Biochemist: Which surface of the target does this minibinder cover? The target is oligomycin sensitivity conferral protein from Neoptera.

Target sequence: MKPPVPVFGVNGSYATALYSAASNQNALEAVEKDLSKLQSALKEDAKFQDFVRNPIIKRHQKAKVMKNVSSKMSLHPHTANLLQLLAENGRLRNLNGIINTFKRIMVAYRGEVACEVITARELDPVQKQKLEEVLKKFVNANESINLSLKVDPSIMGGIMVSIGDRFVDMSVATKMRKYTKLISIPG

Starting binder: SLPGESKKERKARLRKQALRNLRKAERKAARLFREARKNPKKRRNLIQHAKLTLAVARWMLASVEAMN

A model of the two together, with the target as the first chain:
């Protein structure tokens, strides 16, 4: 199966191959879960991060270590095979970029629409649920919302909402410079 | 919250603010609807933007009304 969006470069090639292999076996969600675990390890485990980036370690030694990592983390065979291929081809340092590219493919595959919400205080569950119901009306019936909630007390009160390329600012203390990049990117 | 403000006073202040925001959202939506009539290429996006603006303002008011 081809990815639903074009992707390019080294990261695109590896992410496409992984998507195609996992899609053919209905394993996309399992592979995505594995990649999230690996991305967390890259961020949180300094020894793992250093190993992945170290250019002096021989490729076959990286491959042996990645086999142990795959077993310890109980990775799906397609994820384990990706790690082996990256080690053998000297591309382990690209792992984070490949994961990010695969996640972009999965967003498009699910028909997810990015939605960012900034409030001065954390929303309670009832407020959050009602807001999600409101925002769902602004995507197509076959789409879902990928909601990112942020708390920023500096807006003093109110809410800022971005859904797709639309932006609504109902904040008490508008911090337009702080959020100018968010507004400018889609339009 | 303001110093010394009761729950009732806080709700009333926030309700007044939500109503001001709703009036502003209505004016913005009216401008977006007028622009949508003039611009077929952008019409759907402008209509959705106007409706979103109104929906967020109405959600804010409803949230204040539900406060204890």

Structural biologist: It covers a largely hydrophobic patch formed by a target helix bearing L131, V134 and F138, strands bearing V161, I163 and V168, and loop residues I159 and M170. The binder's second helix makes most of the contacts. All structures and binding effects here come from computed models and their scoring, not from measurement.

Biochemist: How does a candidate with R10E/M60L fare?

Structural biologist: Predicted binding is improved, making it the running best. In the binder's first helix, E10 replaces a like-charge approach to target R121 with a salt bridge. In the second, L60 rests against target G158, whereas methionine met I159 and M170. Relieving repulsion plausibly helps, though neither substitution is isolated.

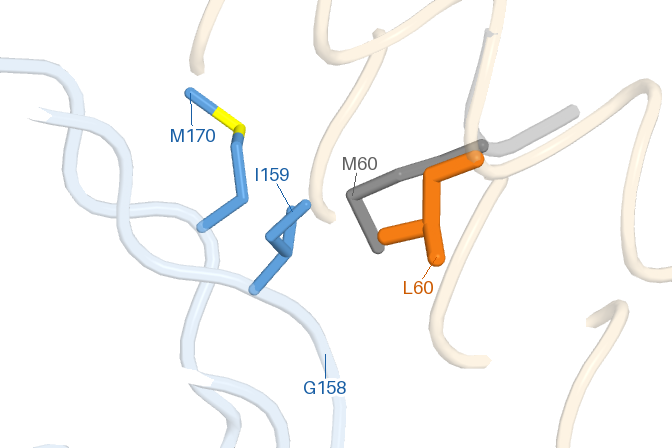
M60L near target G158, I159 and M170, with the old side chain gray, the new one orange and target residues blue. Dashes in these pictures mark polar contacts in a single prediction; the text goes by what most predictions agree on, which may be fewer bonds.

Biochemist: What about E26R/N39D/W59Y?

Structural biologist: It ranks higher, and all three carry forward. Binder positions 26, in the first helix, and 39, in the loop, make no lasting target contact before or after. Y59 keeps tryptophan's hydrogen bond to the target Q127 backbone and its packing against K130 and L131, while binder L60 now reaches target I159 and M170. The smaller ring may let the helix settle better, but the credit cannot be divided.

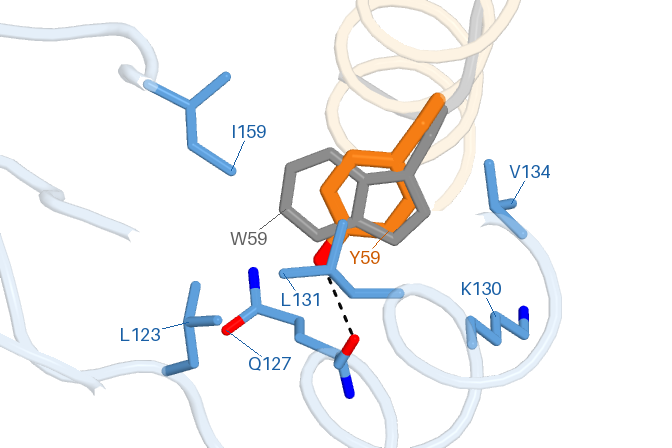
W59Y with target Q127, K130 and L131.

Biochemist: And V56A/Y59W?

Structural biologist: This pair is predicted to impair binding and is dropped. Binder V56 nestles against target V161, V168 and M170, whereas alanine only grazes I159 and V161. Tryptophan touches more of the target than tyrosine, yet that apparently cannot offset the lost packing, and it may itself fit less well.

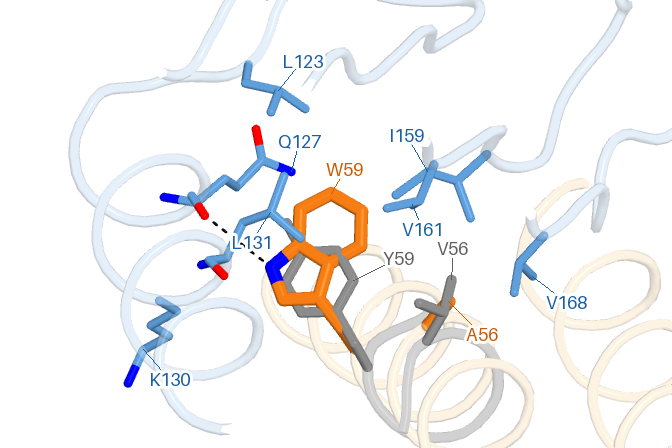
V56A/Y59W with target Q127, L131, I159, V161 and V168.

Biochemist: What does K24E/N45E/V56L do?

Structural biologist: Predicted binding is essentially unchanged, so the running best stays. Binder position 24 trades contacts with target D169 and M170 for a salt bridge to K175. E45 loses asparagine's hydrogen bond to target R166, and L56 keeps valine's hydrophobic partners. Gains and losses may cancel.

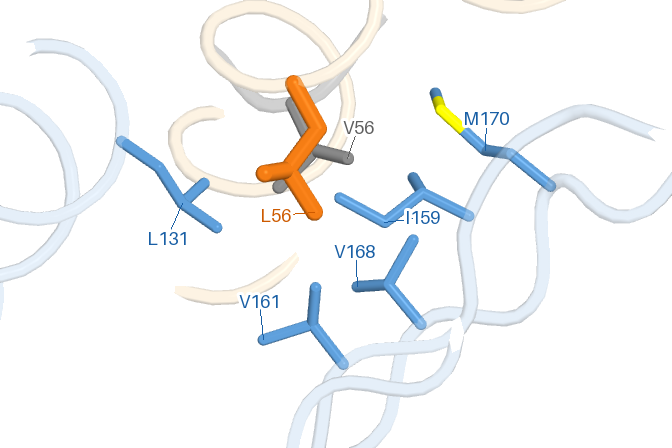
V56L with target V161, V168 and M170.

Biochemist: How about L52K/Y59V?

Structural biologist: It ranks far lower and is discarded. The binder cannot be placed reliably, so only the old contacts offer clues. Binder L52 sits among target F138, I163, R166 and V168, where lysine would presumably bury a charge. Valine at 59 would lack the ring's reach toward target K130 and L131.

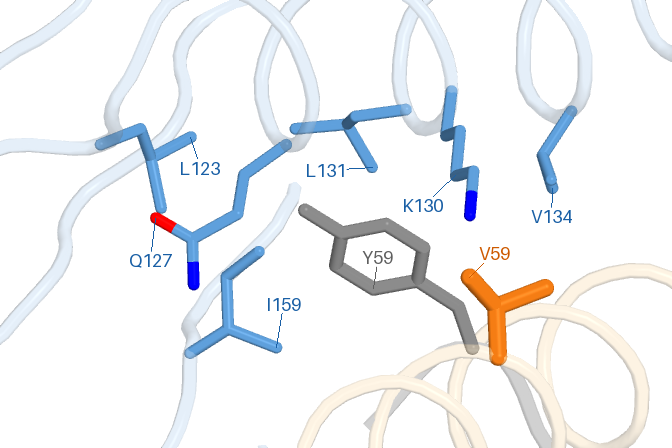
Y59V laid onto the earlier design's pose, with target Q127, K130 and L131.

Biochemist: And N45D/T53I?

Structural biologist: It ranks about level and is not kept. D45 turns the hydrogen bond with target R166 into a salt bridge, while I53 only brushes target V168, where threonine packed, and M170. Binder H49 also loses its hydrogen bond to the target F167 backbone, perhaps offsetting any gain.

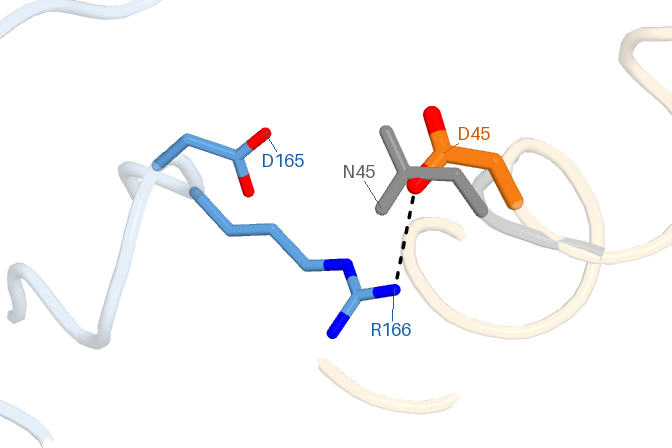
N45D with target D165 and R166.

Biochemist: What happens with E10H/L52P?

Structural biologist: Predicted binding is greatly reduced, and the running best stands. The binder shifts to a different pose: H10 leaves target R121, and P52 abandons leucine's hydrophobic site to skim target V10, S13, Y14 and R91. Proline lacks the backbone hydrogen that a helix needs, so it may distort the second helix.

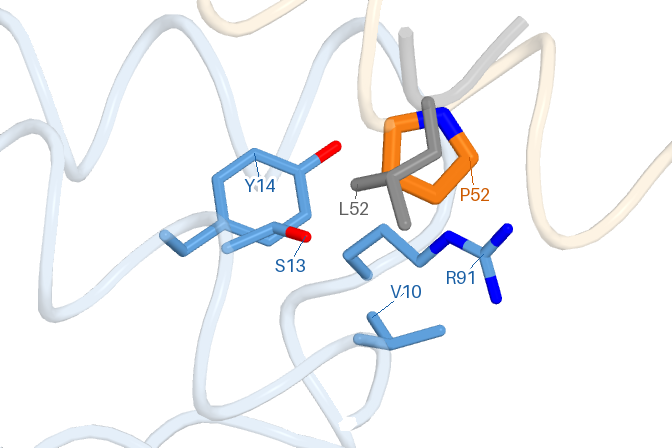
L52P with the old binder laid onto the new pose, near target V10, S13, Y14 and R91.

Biochemist: How does N21A/T53I compare?

Structural biologist: It is superior by the score and becomes the running best. In the first helix, A21 gives up a hydrogen bond to the target M170 backbone but still packs against that residue. I53 lies against target V168, as threonine did, and binder Y59 gains contact with target I159. Less polar side chains plausibly suit this greasy surface. T53I brought no gain alongside N45D, which points toward N21A or the combination without proving either.

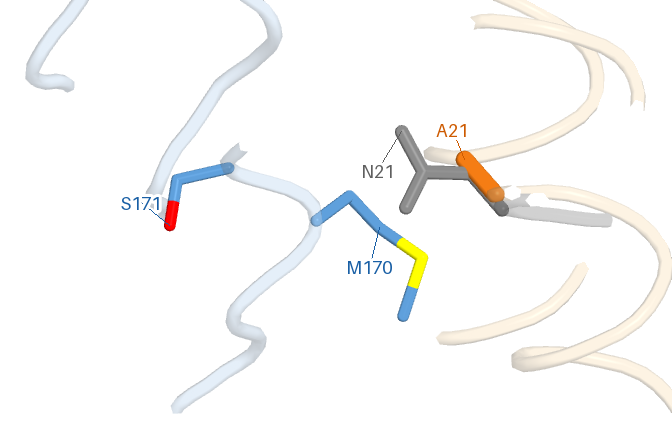
N21A with target M170 and S171.

Biochemist: What about E35K/N45D/E65D?

Structural biologist: Predicted binding holds steady, so none is adopted. D45 again swaps a hydrogen bond for a salt bridge with target R166. Binder positions 35 and 65, one on each helix, have no consistent target partner in either form.

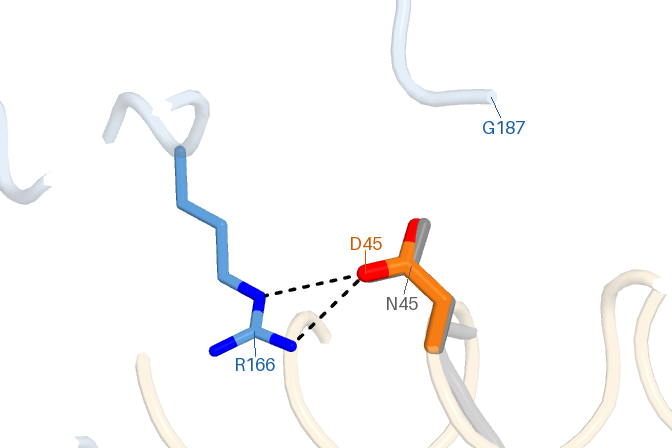
N45D with target R166 and G187.

Biochemist: And just E35K/N45D?

Structural biologist: It roughly ties with the running best, which stays. K35 remains off the interface and D45 pairs with target R166, so omitting E65D makes no evident difference.

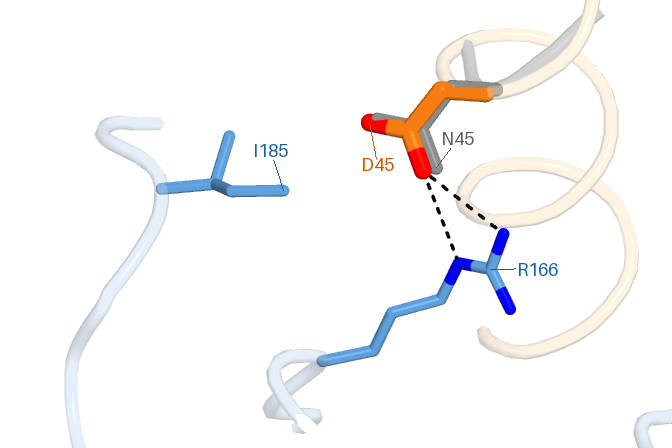
N45D with target R166 and I185.

Biochemist: What does R44H/E65D do?

Structural biologist: The ranking is about the same, and neither is retained. Both positions lie in the binder's second helix without engaging the target before or after, which probably explains the indifference.

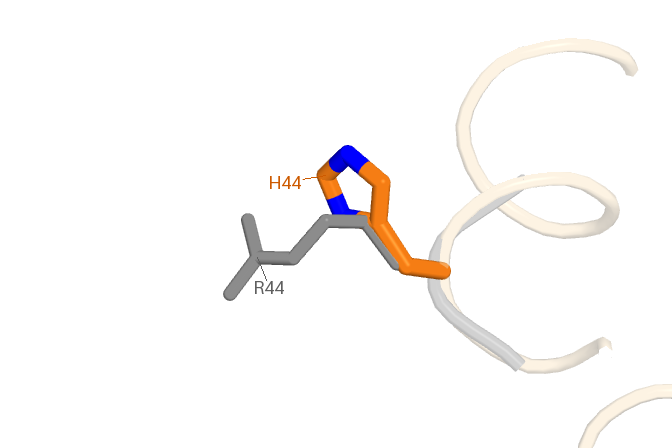
R44H, with no target residue near enough to draw.

Biochemist: How about E35K/R44H/N45D?

Structural biologist: Again predicted binding is effectively unchanged, as is the running best. Of the three, only D45 contacts the target, at R166. Aspartate costs more to strip of water than asparagine, which may cancel the benefit of its salt bridge.

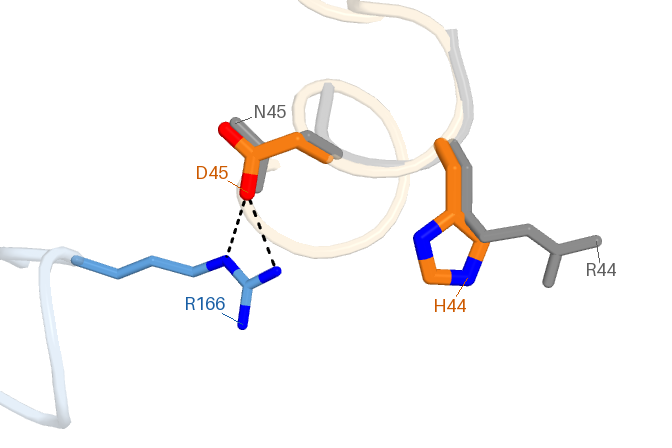
R44H/N45D with target R166.

Biochemist: And N45D/E65D?

Structural biologist: This candidate also ranks about level and is set aside. D65 finds no partner, and the salt bridge from D45 to target R166 seems worth no more than the hydrogen bond it replaces.

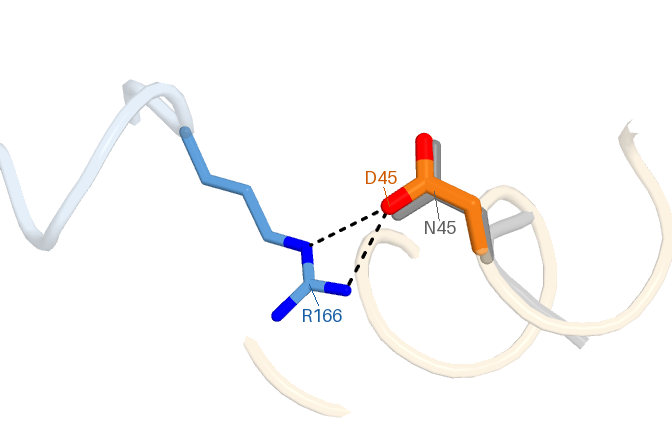
N45D with target R166.

Biochemist: What happens with A25V/Y59K/L60E?

Structural biologist: It is predicted to destabilize the complex severely and is rejected. No dependable pose emerges. In the running best, A25 meets target M170, Y59 lies against target K130, L131, V134 and I159, and L60 covers target G158 and I159. Two new charges on that mostly nonpolar surface are a likely cause, though valine could also crowd M170.

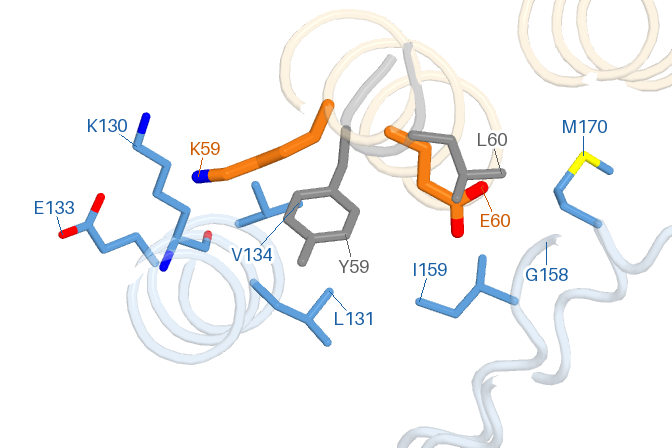
Y59K/L60E laid onto the earlier design's pose, with target K130, L131, V134, G158 and I159.

Biochemist: How does A25M/A55S/L60I fare?

Structural biologist: It is far inferior by the score and goes no further. Its placement is too uncertain to read new contacts. Methionine may be too large where binder A25 meets target M170, serine adds polarity where A55 meets target F138, and isoleucine's branching may fit poorly by target G158. Any of these could be responsible.

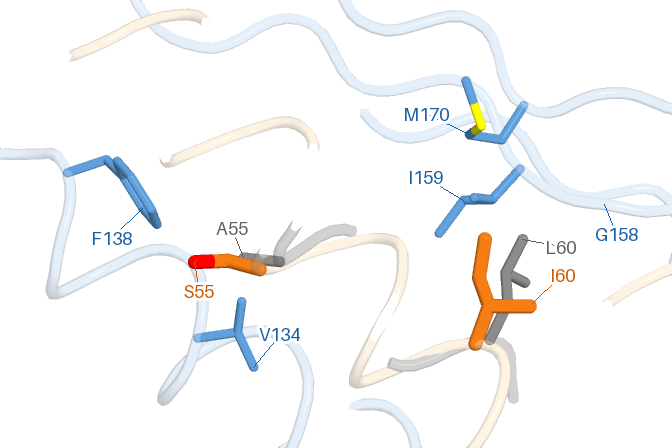
A55S/L60I laid onto the earlier design's pose, with target F138, G158 and I159.

Biochemist: What about E10T/H49R?

Structural biologist: Predicted binding is sharply reduced, so the pair is not kept. No trustworthy arrangement is found. Threonine cannot preserve E10's salt bridge to target R121, and arginine would put a positive charge where H49 leans on target R166. Unfavorable electrostatics is a reasonable inference.

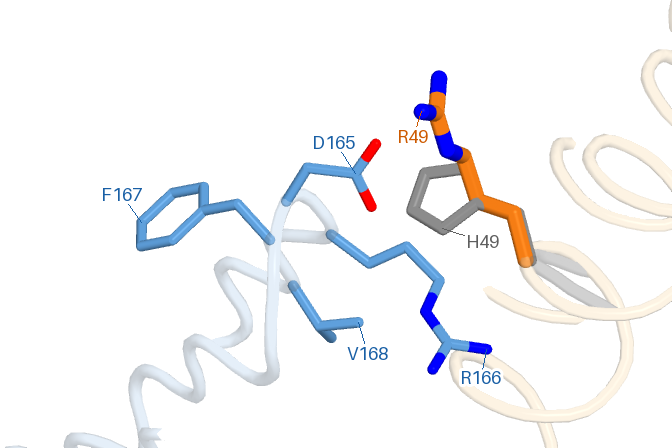
H49R with target D165, R166, F167 and V168.

Biochemist: Which design is best overall?

Structural biologist: The one carrying R10E/N21A/E26R/N39D/T53I/W59Y/M60L. It ranks far higher than the start, with a confidently predicted interface.

Final binder: SLPGESKKEEKARLRKQALRALRKARRKAARLFREARKDPKKRRNLIQHAKLILAVARYLLASVEAMN

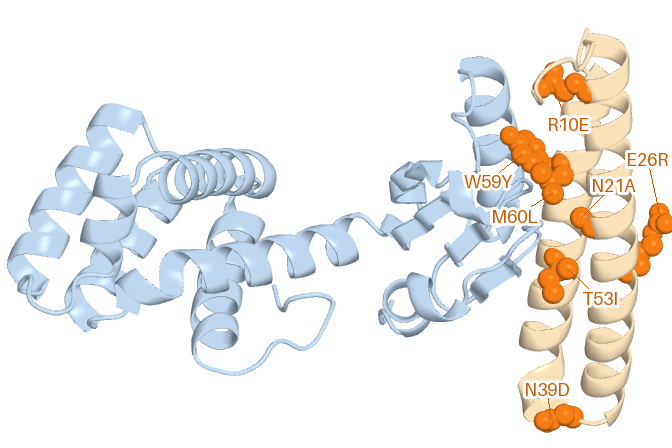
The whole final complex, with the target pale blue, the binder pale orange and side chains that differ from the start as orange spheres.

Biochemist: What does this target want from a binder?

Structural biologist: The predictions favor a hydrophobic face on the second helix: L52, I53, A55 and V56 over target F138, V161, I163 and V168, tyrosine at 59 against the target helix, and leucine at 60 beside target G158 and I159. On the first helix, they favor small residues at 21 and 25 against target M170, and an acid at 10 facing target R121. Asparagine and aspartate serve equally at 45, and the substitutions at 35, 44 and 65 matter little.

Because substitutions come in groups, individual roles remain inferences. Still, the predictions argue against charges at 52, 59 or 60, proline within the second helix, shrinking V56, combining bulk at 25 with polarity at 55, and positive side chains facing the target's arginines.